Engineer: The target is the Gamma-butyrobetaine hydroxylase-like N-terminal domain-containing protein from Planctomycetota.

Target sequence: MSASPIDIRALRDESRFEFVWPGGETTTLPFRFLRGRCPCANCVSENTGERLVGPEDVPADIAPVSLDTAGNYALKIGWSDNHDTGLFTWTYLKQLAHEHSQNQ

Starting minibinder: QRRRRRMIRIRLEERVGRIRYYIELLFDDNGFVERAAARDEDGRILAELPPPDRDREAYRAVFERLAEEVKAAAA

This is the structural model for those sequences.
Amino acid sequence: MSASPIDIRALRDESRFEFVWPGGETTTLPFRFLRGRCPCANCVSENTGERLVGPEDVPADIAPVSLDTAGNYALKIGWSDNHDTGLFTWTYLKQLAHEHSQNQ
Amino acid sequence: QRRRRRMIRIRLEERVGRIRYYIELLFDDNGFVERAAARDEDGRILAELPPPDRDREAYRAVFERLAEEVKAAAA
Repeated sequence: MSASPIDIRALRDESRFEFVWPGGETTTLPFRFLRGRCPCANCVSENTGERLVGPEDVPADIAPVSLDTAGNYALKIGWSDNHDTGLFTWTYLKQLAHEHSQNQ
Repeated sequence: QRRRRRMIRIRLEERVGRIRYYIELLFDDNGFVERAAARDEDGRILAELPPPDRDREAYRAVFERLAEEVKAAAA
């Protein structure tokens, strides 16, 4: 279980998020990677667990247009493709940052 | 003994013409906004709004209003 970040930057010119976690660790996630990993029921089948909308289905110029928190456990992102139904828990964001770094 | 007083700073990079700035919201550990401002790269405040009441719809509109205030100031 990950604590919340202390700072979240959406760097539009670089098309990536930057997260600063308690203790000073930083992680990054590209916009398109994160949008393509949206966990909501429109993007992942509740019945089969299959990903319905992945990174290849996301516009190359995807960007956040609003950022909000959900309770104290998740980030809610309004995206430029009008998608806003995903809640990205702090734990999930850290998992995705690890996955992203392994693919570099 | 440590209290649970943690702020989450969220900064969304924006542009108006050649001016790069950030819309910054500070959230407390209950998810309420304590500060809503637009700042340039040096941290100078370009626009600031009072934190909205507990209406989450108003929180989304804060991004739009701050962007409009920066745009108006740049015109």

Analyst: All structures and outcomes here are computed predictions, not laboratory measurements.

Engineer: What happens with Arg11 to Tyr, in the binder's first strand?

Analyst: It is predicted to be strongly deleterious. Tyrosine keeps the backbone hydrogen bonds to target Ile8 and Ala10 but loses the salt bridge to target Asp7. Binder Arg9 also loses its bridge to Asp7, so leaving that acid without either partner may be the cost. The starting design remains the parent.

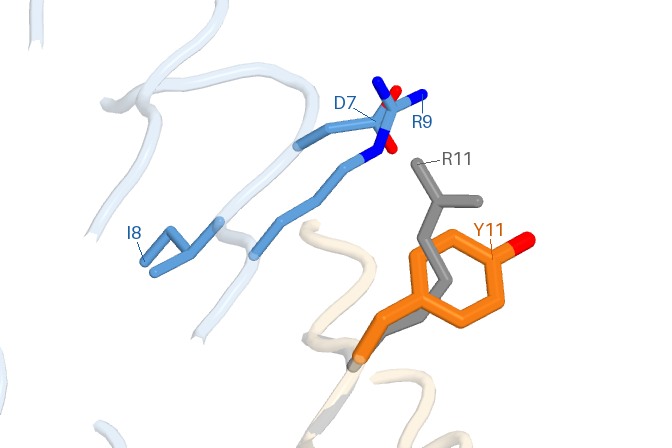
Binder Arg11 to Tyr beside target Asp7, Ile8 and Arg9, with the old side chain gray, the new one orange and target residues blue. The close-ups each come from a single predicted structure, whose polar contacts are dashed; a bond that most other predictions lack is treated as absent in the text.

Engineer: And Leu12 to Ile, next along that strand?

Analyst: The prediction is neutral. Leucine rests against target Pro64 and Val65, while isoleucine touches Ala10, Val65, Ser66 and Leu67. This largely nonpolar patch seems to accept either shape, and leucine stays.

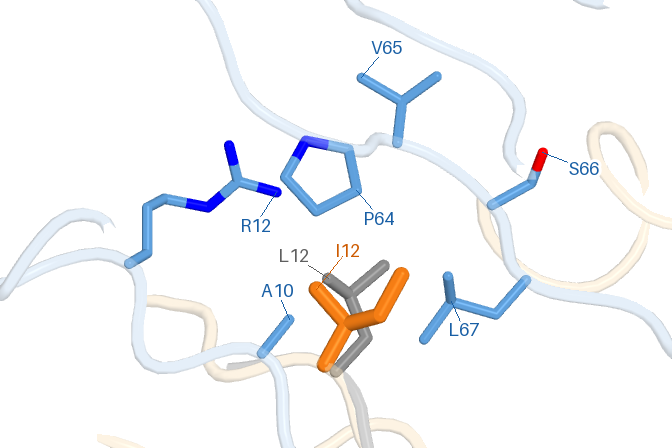
Binder Leu12 to Ile with target Ala10 and Pro64 through Leu67.

Engineer: What about Ala67 to Arg, in the binder's helix?

Analyst: That is predicted to be beneficial. Alanine has no lasting contact, whereas arginine reaches far enough to hydrogen-bond to the backbone of target Val65. Binder Leu12 also gains contact with target Leu67, and binder Glu13 sheds some hydrogen bonds along with its closeness to the like-charged target Asp13. The added reach plausibly helps, and this candidate becomes the parent.

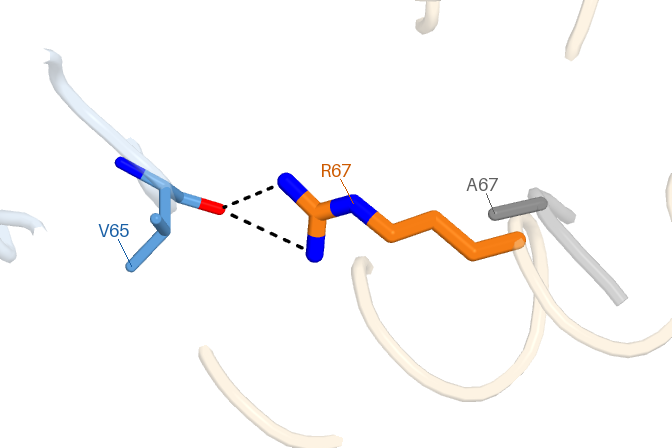
Binder Ala67 to Arg near target Val65.

Engineer: Back on the first strand, how does Glu14 to Ile fare?

Analyst: It is predicted to be highly deleterious, so glutamate stays. In this parent, glutamate only grazes target Arg12, and isoleucine makes no stable contact. Binder Glu13 also returns to the vicinity of target Asp13. Losing an acid near a positive charge may hurt, but these contacts hardly explain so large a drop.

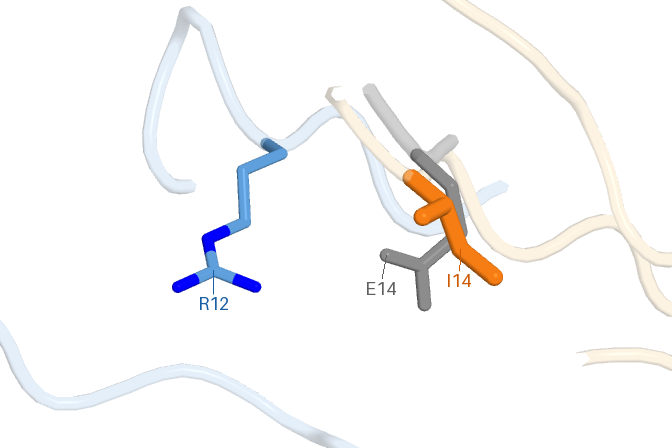
Binder Glu14 to Ile near target Arg12.

Engineer: And its neighbor, Glu13 to Tyr?

Analyst: This one is predicted to be neutral. Tyrosine trades a salt bridge with target Arg9 for contact against that residue, still touches target Leu11, and pairs through its backbone with target Ala10 and Arg12. The exchanges may cancel, and the parent is unchanged.

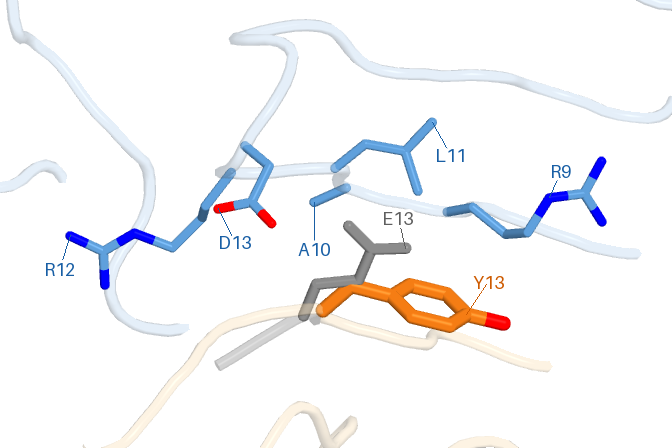
Binder Glu13 to Tyr with target Arg9 through Asp13.

Engineer: What does Phe63 to His do in the helix?

Analyst: Its predicted effect is neutral, and it is not kept. Both rings lie against target Ser66 and Leu67, and histidine adds a hydrogen bond to the Leu67 backbone. That bond may only compensate for a smaller, more polar ring.

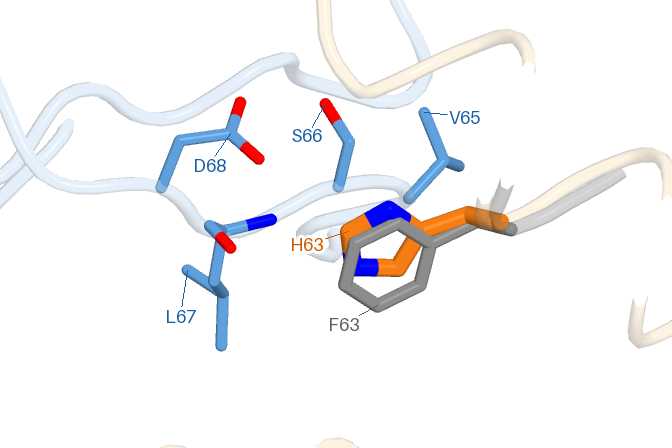
Binder Phe63 to His with target Val65 through Asp68.

Engineer: How about Phe27 to Tyr, on the second strand?

Analyst: The mutation is predicted to be neutral. Phenylalanine touches target Asp68 and Thr69; tyrosine keeps the Thr69 contact and hydrogen-bonds to Asp68. Meanwhile, binder Ile8 loses contact with target Ile8 and Trp90, perhaps offsetting that bond. Phenylalanine stays.

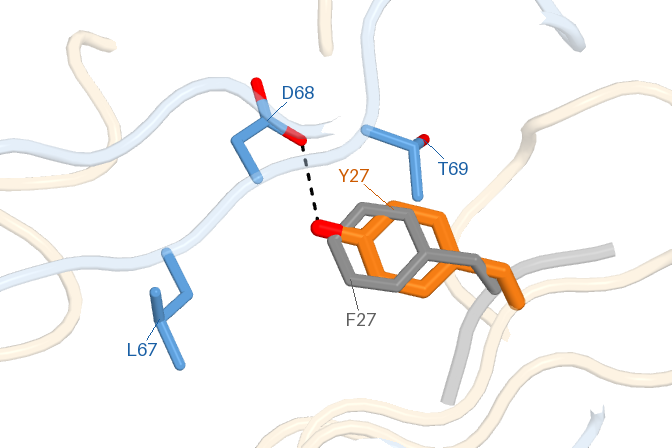
Binder Phe27 to Tyr with target Leu67, Asp68 and Thr69.

Engineer: What comes of Tyr59 to Val, in the helix?

Analyst: It is predicted to be beneficial. Both side chains touch target Asp68, but with valine, binder Arg60 settles against target Ser66 and binder Arg67 against target Val65. The smaller side chain may let the helix sit closer, even though binder Glu13 again approaches target Asp13. This is the new parent, carrying Val59 and Arg67.

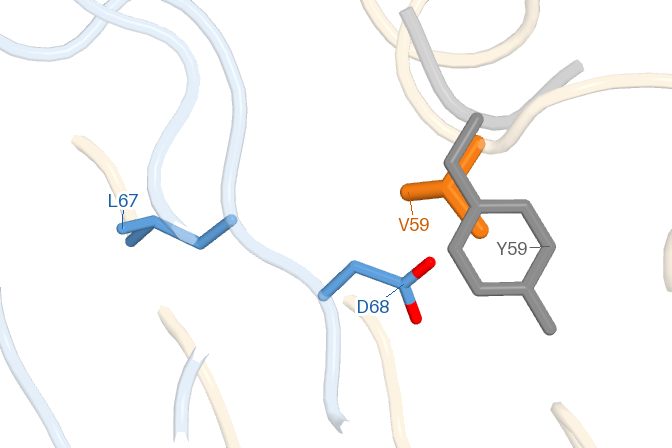
Binder Tyr59 to Val with target Leu67 and Asp68.

Engineer: And Arg6 to His, in the loop before the first strand?

Analyst: That is predicted to be neutral and is not adopted. Arginine only brushes target Ser4 and Pro22. Histidine hydrogen-bonds to Ser4 and the Pro5 backbone and touches Ile6, but such contacts near the target's chain end may be worth little.

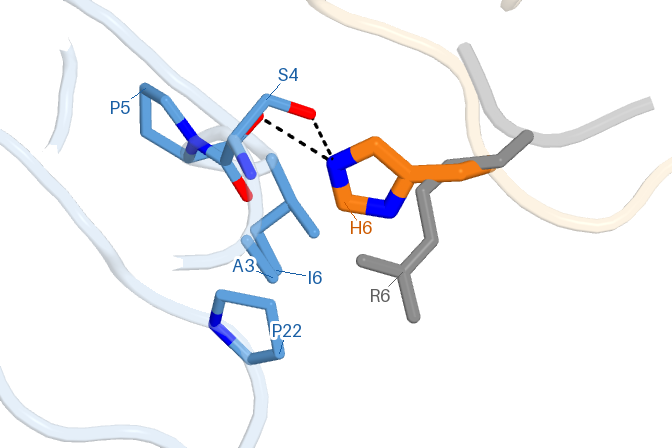
Binder Arg6 to His with target Ala3 through Ile6 and Pro22.

Engineer: What if helix position 67 changes again, Arg67 to Trp?

Analyst: The predicted result is neutral, so arginine stays. Tryptophan loses the hold on target Val65, while binder Glu13 gains a salt bridge to target Arg9 and backbone pairing with target Arg12. Those gains may compensate, but the Val65 hydrogen bond looks dispensable, so it may not be what made arginine beneficial.

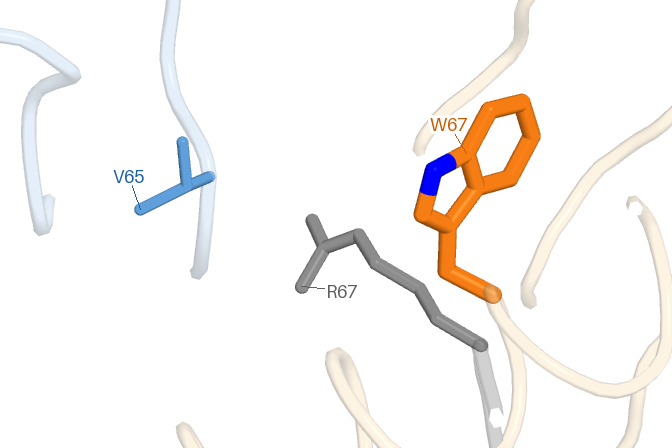
Binder Arg67 to Trp near target Val65.

Engineer: How does Arg54 to His fare, in the loop before the helix?

Analyst: It is predicted to be neutral. The salt bridge to target Asp68 disappears, and histidine finds no regular partner. Binder Arg60 forms a bridge to target Asp84, possibly balancing the loss. The parent stands.

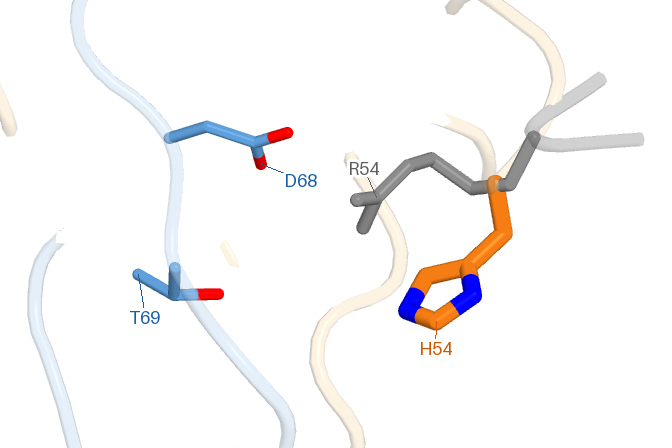
Binder Arg54 to His with target Asp68 and Thr69.

Engineer: Returning to the early loop, what about Arg6 to Asn?

Analyst: Neutral is the prediction, and arginine remains. Its faint contacts with target Ser4 and Pro22 vanish without replacement, which suggests they contribute little.

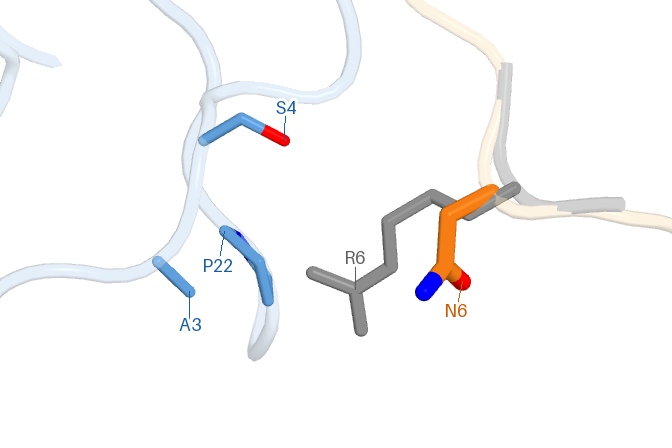
Binder Arg6 to Asn with target Ala3, Ser4 and Pro22.

Engineer: And Phe27 to Ala, on the second strand?

Analyst: This is predicted to be neutral too. The ring's contacts with target Asp68 and Thr69 shrink to a glancing touch on Thr69, while binder Arg54 gains a hydrogen bond to that threonine. The ring appears optional, though the parent retains it.

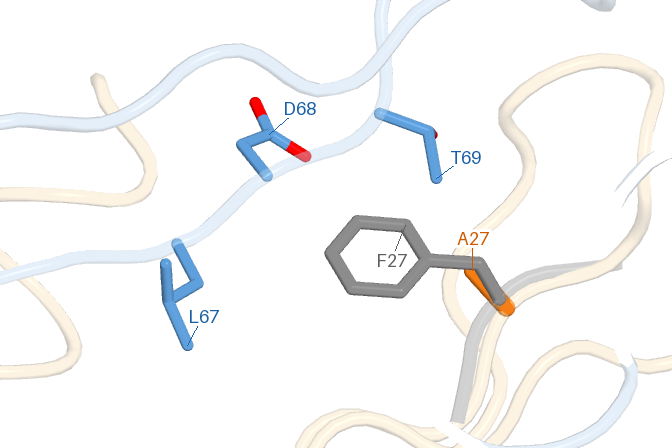
Binder Phe27 to Ala with target Leu67, Asp68 and Thr69.

Engineer: What does Arg11 to His do on the first strand?

Analyst: It is predicted to be neutral and is not carried forward. Like tyrosine, histidine keeps the backbone pairing and loses the bridge to target Asp7. Here, however, binder Arg9 keeps its own bridge, and binder Arg60 gains one to target Asp84. Tyrosine's penalty may therefore reflect its bulk or its disturbance of binder Arg9, although the parents differ.

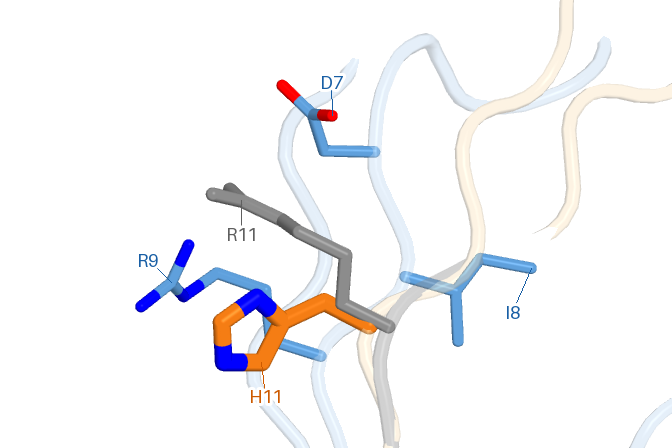
Binder Arg11 to His with target Asp7, Ile8 and Arg9.

Engineer: Further along that strand, how about Arg15 to Lys?

Analyst: The outcome is predicted to be neutral, leaving arginine in place. Lysine preserves the charge but not the salt bridge to target Asp13. Binder Glu13 also ends up farther from that acid, so reduced repulsion may offset the loss.

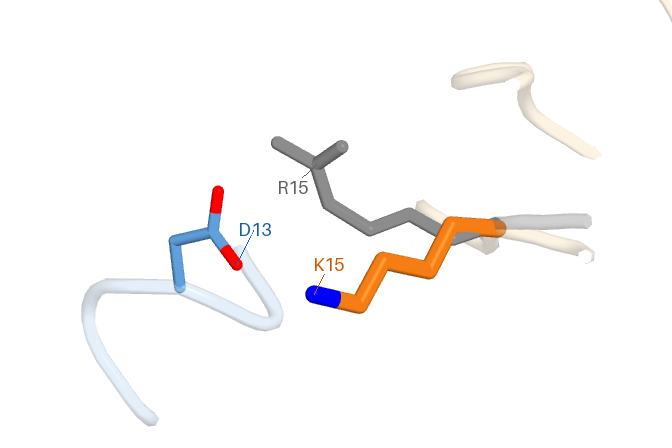
Binder Arg15 to Lys near target Asp13.

Engineer: And Arg9 to Trp, on the same strand?

Analyst: That candidate is predicted to be neutral, and the parent stays. Tryptophan keeps the backbone bonds to target Ile6 and Ile8 and still touches Asp7, without the salt bridge. Binder Arg11 remains paired with Asp7, supporting the idea that either arginine can suffice.

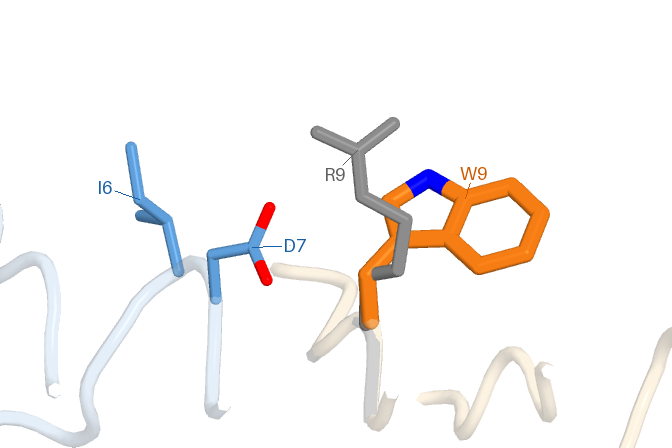
Binder Arg9 to Trp with target Ile6 and Asp7.

Engineer: What happens with Leu12 to Val, mid-strand?

Analyst: The prediction is again neutral. The shorter valine still touches target Ala10 and Leu67 but no longer reaches Pro64 or Val65. New salt bridges, from binder Glu13 to target Arg9 and binder Arg60 to target Asp84, may make up the difference. Leucine is retained.

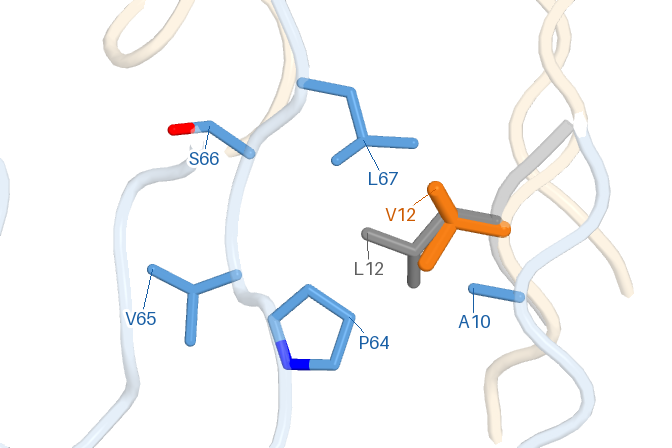
Binder Leu12 to Val with target Ala10 and Pro64 through Leu67.

Engineer: What about a charge reversal in the early loop, Arg6 to Glu?

Analyst: It is predicted to be neutral and is left out. Glutamate loses arginine's fleeting contacts with target Ser4 and Pro22 and makes no lasting ones. This peripheral position seems indifferent to charge.

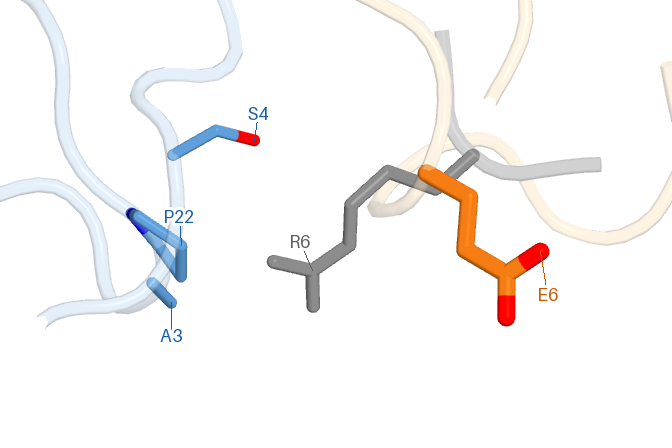
Binder Arg6 to Glu with target Ala3, Ser4 and Pro22.

Engineer: And Phe63 to Trp, in the helix?

Analyst: This is predicted to be neutral, so phenylalanine remains. Tryptophan keeps the contacts with target Ser66 and Leu67 and, like histidine, hydrogen-bonds to the Leu67 backbone. Binder Leu12 and Arg60 lose their contacts with that stretch, so the larger ring may displace as much as it adds.

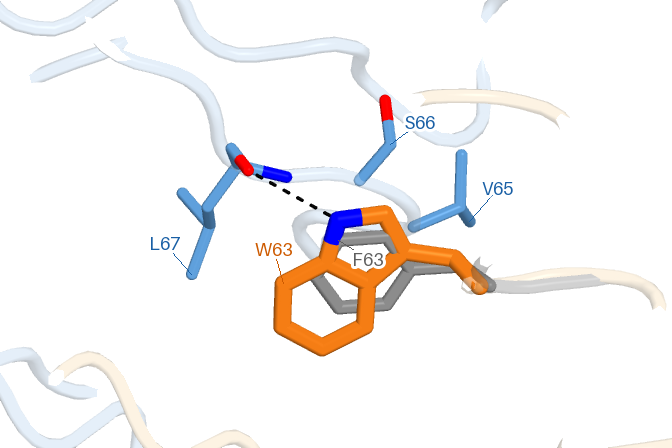
Binder Phe63 to Trp with target Val65, Ser66 and Leu67.

Engineer: Which design comes out best overall?

Analyst: The one carrying Ala67 to Arg and Tyr59 to Val. It is predicted to improve on the start, and its interface is modelled with confidence.

Final sequence: QRRRRRMIRIRLEERVGRIRYYIELLFDDNGFVERAAARDEDGRILAELPPPDRDREAVRAVFERLREEVKAAAA

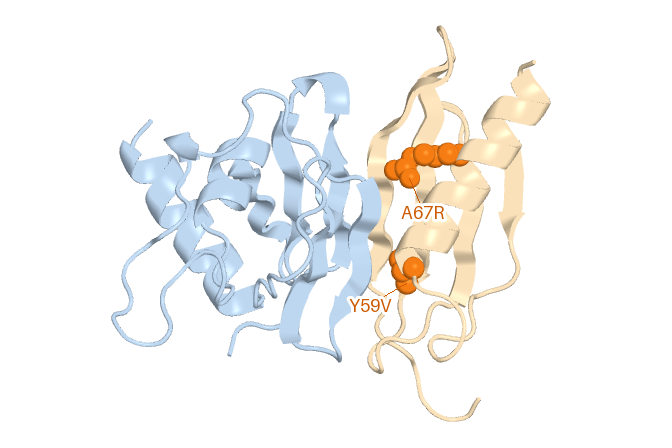
The final complex, with the target pale blue, the binder pale orange and side chains that differ from the start as orange spheres.

Engineer: So what does this target want from a binder?

Analyst: The predictions favor a strand whose positions 9, 11 and 13 pair through the backbone with target Ile6, Ile8 and Ala10. Alongside it, nonpolar binder residues 8, 10 and 12 meet target Ile8, Leu67 and Trp90, with leucine, isoleucine or valine acceptable at 12. The charge pattern they favor is an arginine at binder 9 or 11 facing target Asp7, and glutamate at 14 near target Arg12.

On the helix, they favor valine over tyrosine at 59, accept any of the tested aromatic rings at 63 against target Ser66 and Leu67, and prefer arginine to alanine at 67, where tryptophan does about as well. Binder positions 6, 15, 27 and 54 tolerate the changes tried, and extra hydrogen bonds alone bring no reliable gain. The mutations the predictions argue against are tyrosine at 11 and isoleucine at 14.